# Designing a minibinder against an archaeal CopG-type ribbon-helix-helix protein

The target is a ribbon-helix-helix protein of the CopG domain-containing family, from Archaea; the binder is an 80-residue minibinder.

Target sequence: MSTKRVNFRLPEELVTQADIAAEVTHKNRTEILIEALREYLAELEAEEEFKETVVEFYLEDHIEFDALVSIIGRQDAESIQASKEVLNHGDELAEKLTDL

Starting binder sequence: SASEERRRRRLRRAVREVVEENREKLEEKTGASEEEVREVAELVGELMADNPEKFGGIAERPGILYKLVKALLRRARRRR

Predicted structure:
């Protein structure tokens, strides 16, 4: 498991609250932050509406395939990618829509 | 086979239902007419019915189907 060093500026009151929580639960500040972030992201990624927005971003080329995989999983991401490729090569579809 | 025909019919229905439930929103967000939205829904339904492996799990997710239809409508209008 790899880690990445990052630096933030956080509100002092939030840091104080995190330090209190760390003391009460016998952890350190970093452990509190990691747990909170994991929980928030897990809840967000489980929401269907969030997944739908991520799919829309991918279809509109705002994010790349790897980002899509990380949120909805490889199997669903491959289905969406295949759908996008069919749409991108849809001369047949465009002809039917114009009818002219 | 009867099983495959039933699956194709279910896929077409899924698209039709999503479009019907969101018709005005699709028209507003894409600028497409009611007829264009209907035509795109029919084409997407046929595309899914003809490619069930590629559209497998997303056919049961109406929010994702909506986003696909919306994206297709926008692309069709840009090609004019």
């Amino acid at each position: 498991m790899s880690t990445k060093r990052v630096n933030f500026r956080l509100p002092e009151e939030l840091v104080t609250q995190a330090d209190i929580a760390a003391e009460v639960t016998h952890k350190n500040r970093t452990e509190i932050l990691i747990e909170a972030l994991r929980e928030y992201l897990a809840e967000l990624e489980a929401e269907e509406e969030f997944k739908e927005t991520v799919v829309e971003f991918y279809l509109e080329d705002h994010i790349e395939f790897d980002a899509l995989v990380s949120i909805i999983g490889r199997q669903d991401a491959e289905s969406i990618q295949a759908s996008k490729e069919v749409l991108n090569h849809g001369d047949e579809l465009a002809e039917k829509l114009t009818d002219l | 086979s009867a099983s495959e025909e039933r699956r194709r019919r279910r896929l077409r229905r899924a698209v039709r239902e999503v479009v019907e439930e969101n018709r005005e929103k699709l028209e507003e967000k894409t600028g497409a007419s009611e007829e264009e939205v209907r035509e795109v829904a029919e084409l997407v339904g046929e595309l899914m019915a003809d490619n069930p492996e590629k559209f497998g799990g997303i056919a049961e997710r109406p929010g994702i189907l909506y986003k696909l239809v919306k994206a297709l409508l926008r692309r069709a209008r840009r090609r004019r």

Nothing here was tested at the bench: the structures and every effect on binding are a model's predictions.

## 1. p.Gly63Tyr and p.Arg74Tyr

Both mutations lay in binder helix 4. The model had not settled on how the starting design docked, so what Gly63 and Arg74 touched was unknown. The binder with p.Gly63Tyr and p.Arg74Tyr was predicted to bind the target less avidly than the parent, and neither mutation was kept. The docking stayed unresolved, so no contact explains the result.

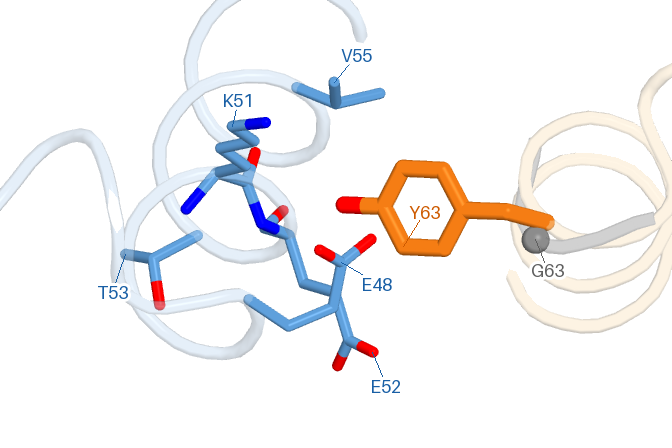
Close-up of p.Gly63Tyr, with the old side chain in gray, the new one in orange and target residues Glu48, Lys51, Glu52, Thr53 and Val55 in blue. Only one of the repeated predictions is pictured each time, with dashes for its possible hydrogen bonds; the text goes by what most predictions agree on, which may be fewer bonds.

## 2. p.Leu47Glu and p.Ile64Tyr

Leu47 sat in binder helix 2 and Ile64 in helix 4. The parent was still the starting design, so their earlier contacts were equally uncertain. Benchmarked against the parent, the p.Leu47Glu and p.Ile64Tyr variant was predicted to rank higher for binding, and both mutations were carried forward. A trustworthy pose now appeared. Tyr64 lay against target Lys51, Glu52, Val55, Ile72, Asp76 and Ile80, while Glu47 rested on target Val86. Tyrosine probably suited this mixed patch because it combines a broad aromatic ring with a polar hydroxyl. The two mutations were not separated, so neither can claim the gain.

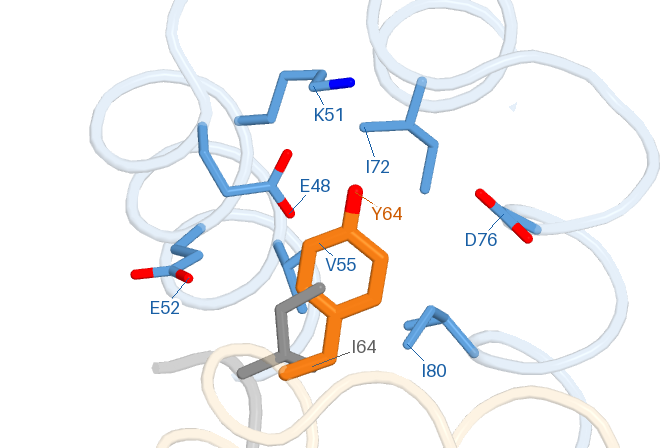
Close-up of p.Ile64Tyr with target residues Glu48, Lys51, Glu52, Val55, Ile72, Asp76 and Ile80.

## 3. p.Val40Phe and p.Tyr64Glu

Val40, in binder helix 2, touched target Leu97. Tyr64 covered the six-residue patch described in the previous step. Under the p.Val40Phe and p.Tyr64Glu variant, interaction with the target was predicted to be strongly disfavoured, and the parent stood. The model no longer gave a dependable pose, so the new contacts are unknown. A likely contributor is that glutamate lacks tyrosine's ring and would bring negative charge to a patch that already holds Glu52 and Asp76. The share due to Phe40 cannot be told.

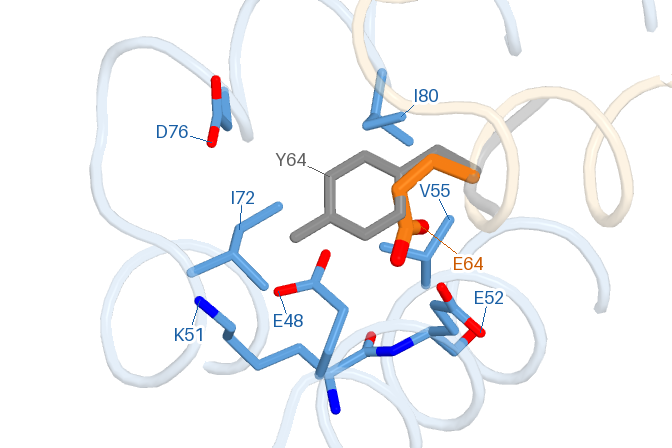
Close-up of p.Tyr64Glu, laid onto the earlier design's pose, with target residues Glu48, Lys51, Glu52, Val55, Ile72, Asp76 and Ile80.

## 4. p.Leu43Phe, p.Lys54Gln and p.Lys67Gln

Leu43, in binder helix 2, touched target Leu93 and Lys96. Lys54, in helix 3, rested on Ala82. Lys67, in helix 4, lay against Glu52 and Glu56 and formed a salt bridge with Glu56. The binder with all three mutations was predicted to bind the target far more avidly than the parent, and all three were carried forward.

Phe43 now met His89 and Leu93. Gln54 stayed on Ala82 and its side chain added a hydrogen bond to that residue's backbone. Gln67 kept both glutamate contacts but lost the salt bridge. The larger aromatic surface at 43 and the new hydrogen bond at 54 may both have helped, though the mutations were not tested singly.

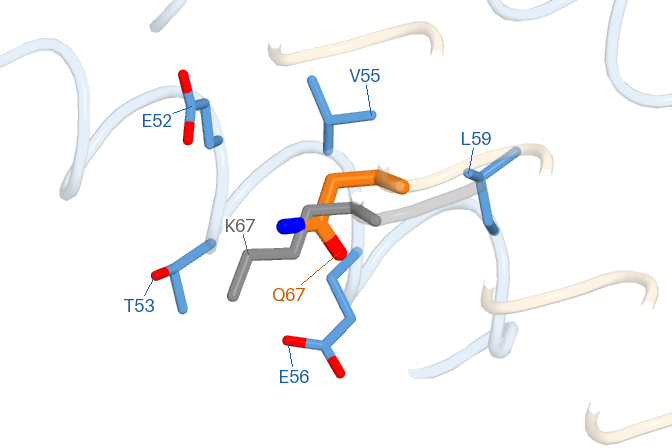
Close-up of p.Lys67Gln with target residues Glu52, Thr53, Val55, Glu56 and Leu59.

## 5. p.Val40Ala and p.Ala71Val

Val40 touched target Leu93 and Leu97. Ala71, in binder helix 4, sat against Leu59 and Leu87. Benchmarked against the parent, the p.Val40Ala and p.Ala71Val variant was predicted to rank higher for binding, and both mutations were carried forward. Ala40 kept only a glancing contact with Leu93, while Val71 held both leucines and added Glu60. Elsewhere, binder Arg74 gained a salt bridge with Glu60, and the Arg75 side chain a hydrogen bond to the backbone of Leu59. Valine's extra nonpolar surface plausibly suited the leucines, but its effect was not isolated from that of Ala40.

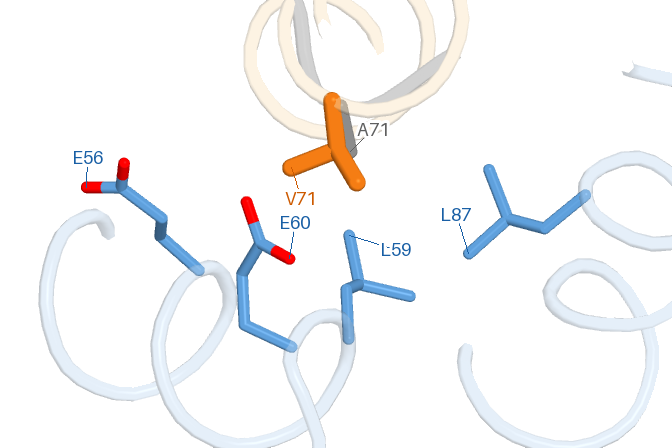
Close-up of p.Ala71Val with target residues Glu56, Leu59, Glu60 and Leu87.

## 6. p.Phe43Ala and p.Ala76Arg

Phe43 now lay against target His89, Glu92, Leu93 and Lys96. Ala76, in binder helix 4, touched Leu93 and Ala94. Under the p.Phe43Ala and p.Ala76Arg variant, interaction with the target was predicted to be strongly disfavoured, and the parent stood. Neither new residue held a lasting contact with the target. Alanine is probably too small to replace the phenylalanine ring, although the loss at 76 came at the same time.

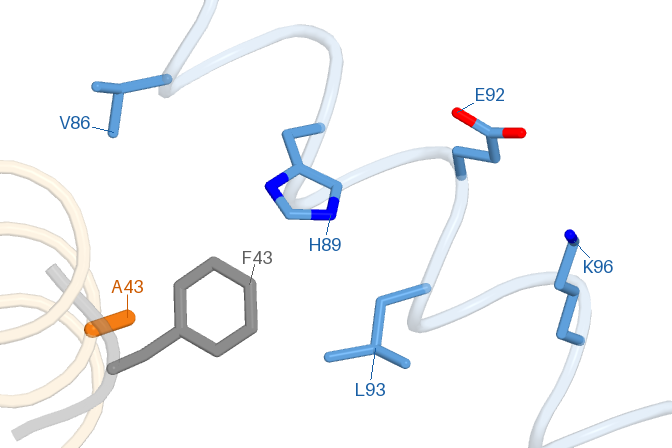
Close-up of p.Phe43Ala with target residues Val86, His89, Glu92, Leu93 and Lys96.

## 7. p.Phe43Tyr, p.Gln54Arg and p.Leu73Met

Phe43 and Gln54 held the contacts already described. Leu73, in binder helix 4, only grazed target Leu93 and Leu97. The binder with these three mutations was predicted to bind the target less avidly than the parent, and none was kept. Tyr43 retained all of phenylalanine's contacts and added hydrogen bonds to Glu92 and to the backbone of His89. Arg54 gave up Ala82 for a salt bridge with Glu85, and Met73 had no lasting contact. Losing the Ala82 contacts may have mattered; the gains at 43 show that more bonds need not mean a better prediction.

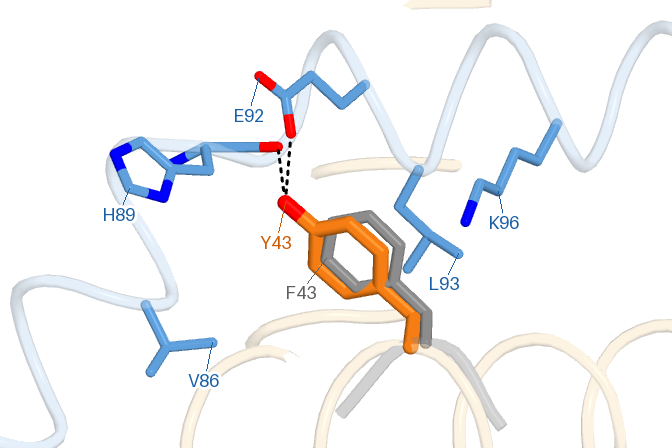
Close-up of p.Phe43Tyr with target residues Val86, His89, Glu92, Leu93 and Lys96.

## 8. p.Glu39Ala and p.Gln67Leu

Glu39, in binder helix 2, lay against target Lys96 and Leu97. Gln67 touched Glu52. Benchmarked against the parent, the p.Glu39Ala and p.Gln67Leu variant was predicted to rank lower for binding, and neither mutation was kept. Ala39 made only faint contacts with Leu93, Leu97 and Leu100. Leu67 kept Glu52 and gained Val55, but nearby Tyr64 lost Lys51 and Glu52. A likely cost was the removal of a negative charge beside Lys96.

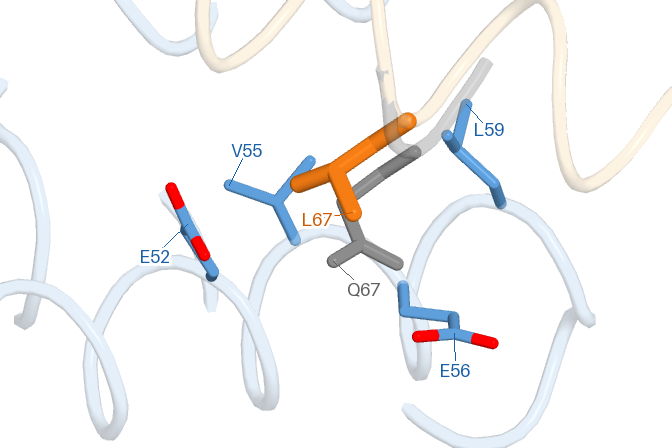
Close-up of p.Gln67Leu with target residues Glu52, Val55, Glu56 and Leu59.

## 9. p.Gln54Lys, p.Gln67Leu and p.Val71Ala

Gln54 bonded to the backbone of target Ala82, Gln67 touched Glu52, and Val71 lay against Leu59, Glu60 and Leu87. Under this triple variant, interaction with the target was predicted to be strongly disfavoured, and the parent stood. Lys54 left Ala82 for a salt bridge with Glu85. Leu67 reached Glu52, Val55 and Glu56, while Ala71 lost Glu60. Tyr64 also let go of Lys51 and Ile72. Leucine's wider contact at 67 did not offset the rest, and the damage cannot be divided among the three.

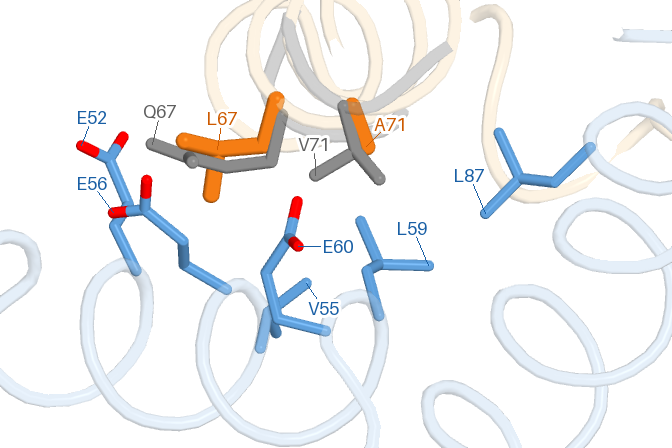
Close-up of p.Gln67Leu and p.Val71Ala with target residues Glu52, Val55, Glu56, Leu59, Glu60 and Leu87.

## 10. p.Arg61Ala and p.Arg75Phe

Arg61, in a binder loop, formed a salt bridge with target Asp76. Arg75, in helix 4, bridged Glu60 and Asp61, and its side chain bonded to the backbone of Leu59. The binder with p.Arg61Ala and p.Arg75Phe was predicted to bind the target far less avidly than the parent, and neither mutation was kept. Ala61 made no lasting contact, and Phe75 turned to Gly90. The probable reason is the loss of two positive charges facing target acids.

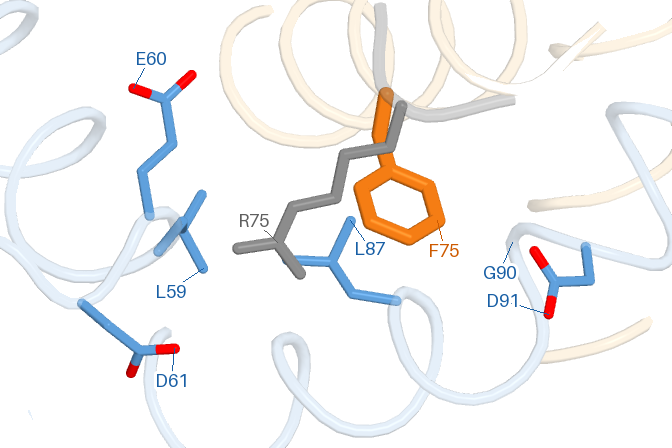
Close-up of p.Arg75Phe with target residues Leu59, Glu60, Asp61, Leu87, Gly90 and Asp91.

## 11. p.Phe43Leu and p.Glu47Gln

Phe43 held its four-residue patch. Glu47 touched target Val86 and His89 and hydrogen-bonded to His89, though it sat near the like-charged Glu92. Benchmarked against the parent, the p.Phe43Leu and p.Glu47Gln variant was predicted to rank far lower for binding, and the parent stood. Gln47 preserved the contacts and the hydrogen bond, without the charge. Leu43 reached only Leu93. The smaller, non-aromatic side chain at 43 is a plausible cause, but the pairing leaves some doubt.

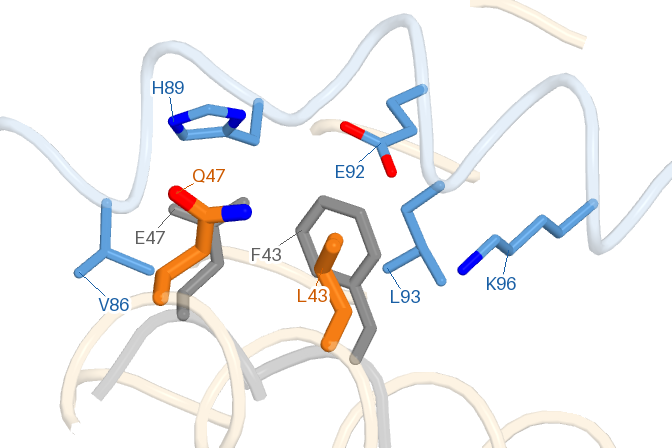
Close-up of p.Phe43Leu and p.Glu47Gln with target residues Val86, His89, Glu92, Leu93 and Lys96.

## 12. p.Phe43Asn and p.Arg79Ile

Phe43 was as before, and Arg79, in binder helix 4, formed a salt bridge with target Asp91. Under the p.Phe43Asn and p.Arg79Ile variant, interaction with the target was predicted to be strongly disfavoured, and neither mutation was kept. Asn43 touched Leu93 alone, and Ile79 brushed Ala94. A small polar group probably served poorly in place of the ring, while isoleucine could not pair with Asp91.

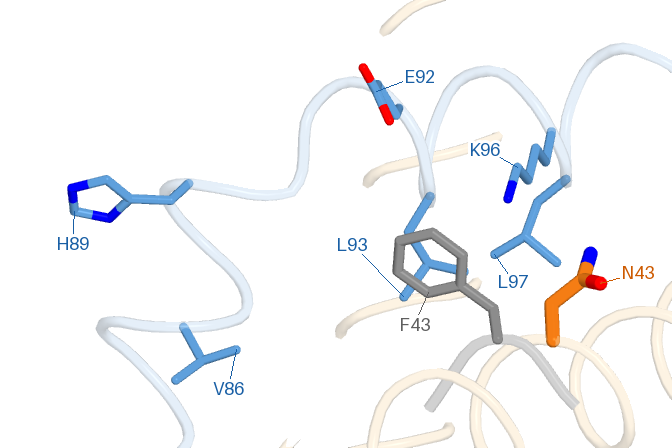
Close-up of p.Phe43Asn with target residues Val86, His89, Glu92, Leu93, Lys96 and Leu97.

## 13. p.Glu36Met and p.Tyr64Glu

Glu36, in binder helix 2, lay against target Leu97 and Leu100, and Tyr64 covered its usual patch. The binder with p.Glu36Met and p.Tyr64Glu was predicted to bind the target far less avidly than the parent, which stood. Met36 kept only Leu97. Glu64 kept Val55 and Ile80 but lost Lys51, Glu52, Ile72 and Asp76. The shrunken contact at 64 is the likelier cause, though Met36 was not tested apart.

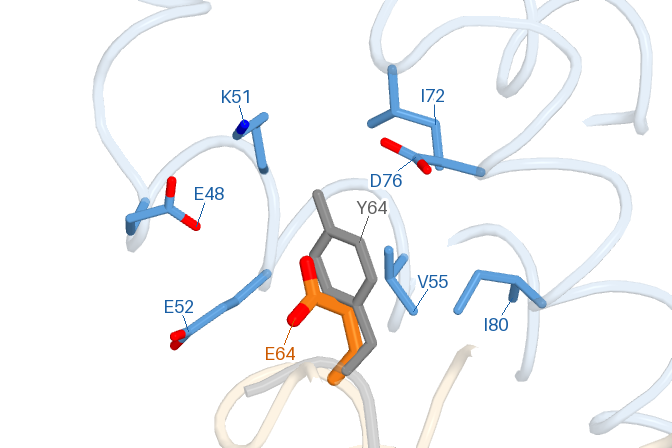
Close-up of p.Tyr64Glu with target residues Glu48, Lys51, Glu52, Val55, Ile72, Asp76 and Ile80.

## 14. p.Gly63His, p.Leu73Trp and p.Arg75Lys

Gly63 skimmed target Glu52, Leu73 skimmed Leu93 and Leu97, and Arg75 held its acids and the Leu59 backbone. Benchmarked against the parent, this triple variant was predicted to rank far lower for binding, and none of it was kept. The model lost a reliable pose, so the new contacts are unknown. Lysine preserves the positive charge at 75, so charge alone does not account for the drop.

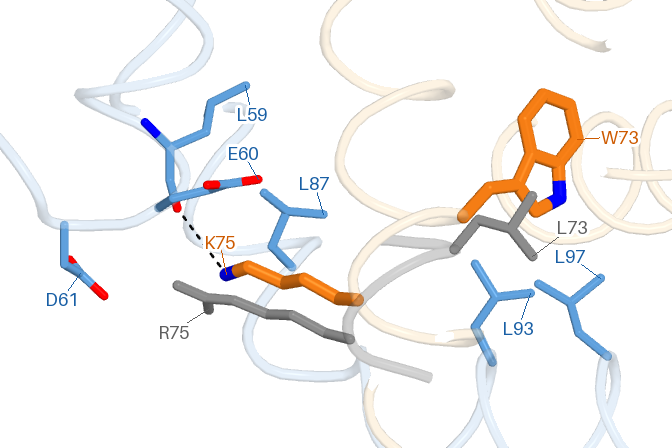
Close-up of p.Arg75Lys and p.Leu73Trp with target residues Leu59, Glu60, Asp61, Leu87, Leu93 and Leu97.

## 15. p.Glu39Gln, p.Phe43Ile and p.Arg79Tyr

Glu39 touched target Lys96 and Leu97, Phe43 its patch around His89, and Arg79 bridged Asp91. Under this triple variant, interaction with the target was predicted to be strongly disfavoured, and the parent stood. Gln39 moved to Leu100, Ile43 to Lys96, Leu97 and Leu100, and Tyr79 grazed Thr98. Glu47 also lost Val86 and His89. Losing the charge pair with Asp91 probably contributed, alongside the shift at 43.

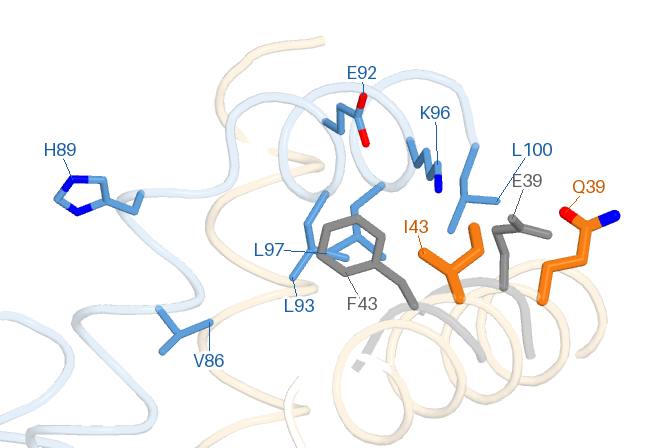
Close-up of p.Phe43Ile and p.Glu39Gln with target residues Val86, His89, Glu92, Leu93, Lys96, Leu97 and Leu100.

## 16. p.Phe55Ile and p.Lys70Asn

Phe55, in binder helix 3, lay against target Ser83 and Val86. Lys70, in helix 4, formed a salt bridge with Glu56. The binder with p.Phe55Ile and p.Lys70Asn was predicted to bind the target less avidly than the parent, and neither mutation was kept. Ile55 made only light contact with Ser79 and Ser83. Asn70 hydrogen-bonded to Glu56, and binder Lys29 formed a new salt bridge there. The smaller side chain at 55 may have cost useful surface.

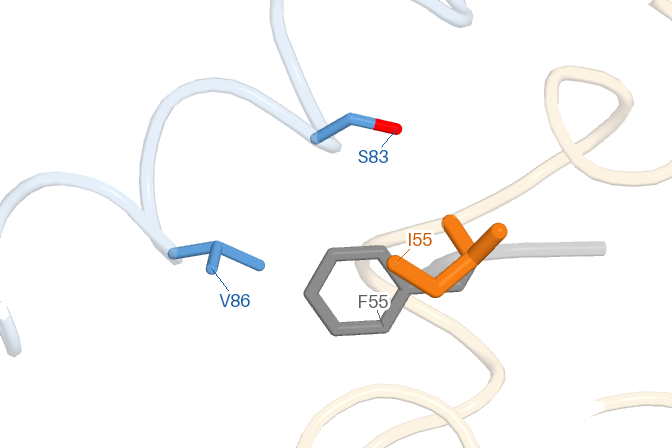
Close-up of p.Phe55Ile with target residues Ser83 and Val86.

## 17. p.Phe43Leu and p.Glu47Leu

Phe43 and Glu47 held the contacts described above, including Glu47's hydrogen bond to target His89. Benchmarked against the parent, the p.Phe43Leu and p.Glu47Leu variant was predicted to rank far lower for binding, and the parent stood. Leu43 touched Leu93, Lys96 and Leu97, while Leu47 kept only Val86. Both residues had let go of His89, and leucine at 47 cannot replace the polar bond.

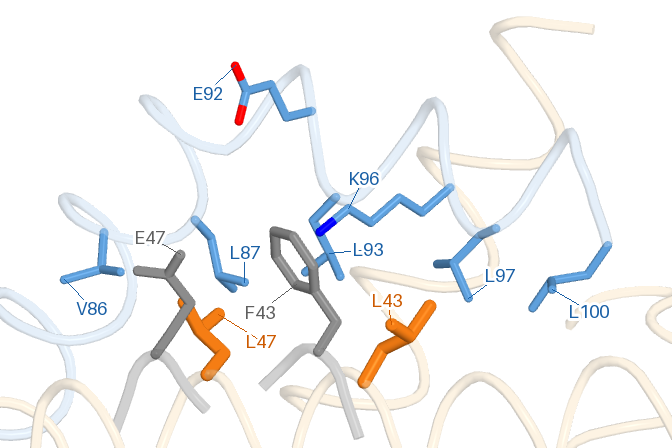
Close-up of p.Phe43Leu and p.Glu47Leu with target residues Val86, Leu87, Glu92, Leu93, Lys96, Leu97 and Leu100.

The overall best was therefore the design from step 5, predicted to bind far better than the start. It carries p.Val40Ala, p.Leu43Phe, p.Leu47Glu, p.Lys54Gln, p.Ile64Tyr, p.Lys67Gln and p.Ala71Val.

Final binder sequence: SASEERRRRRLRRAVREVVEENREKLEEKTGASEEEVREAAEFVGEEMADNPEQFGGIAERPGYLYQLVKVLLRRARRRR

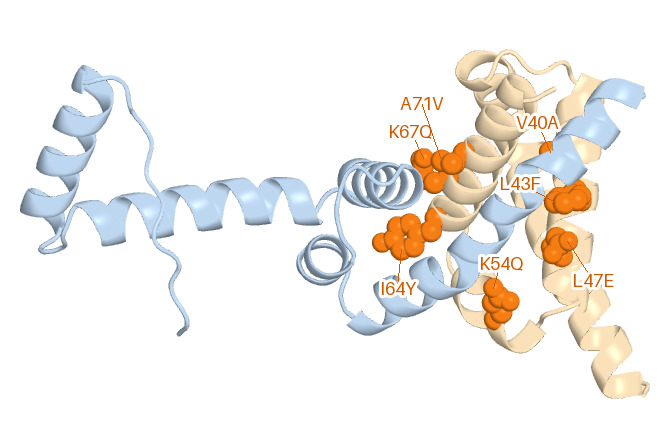
The whole final complex, with the target in pale blue, the binder in pale orange and the side chains that differ from the start as orange spheres.

## What this target wants from a binder

The predictions favor an aromatic side chain at binder position 43, against target His89, Glu92, Leu93 and Lys96. Phenylalanine is the safest choice: alanine, asparagine, leucine and isoleucine all appeared in much weaker variants. Tyrosine kept the contacts but also came in a weaker one, always with other mutations present.

At 64, they favor tyrosine over glutamate, which appeared in two much weaker variants. At 71, valine looks preferable to alanine, and at 54, glutamine on Ala82 looks preferable to lysine or arginine reaching for Glu85. Glutamine at 67 is favored over leucine, despite leucine's added contacts. Glutamate at 47 suits His89, but its charge was never tested apart from changes at 43.

Around the target's acids, the predictions favor keeping Arg61, Arg75 and Arg79; even lysine at 75 came in a failed combination. What to avoid, with the doubt that paired mutations leave, is shrinking the aromatic contacts at 43 and 64, placing negative charge at 64, or trading the arginines for uncharged residues. Counting contacts alone is a poor guide.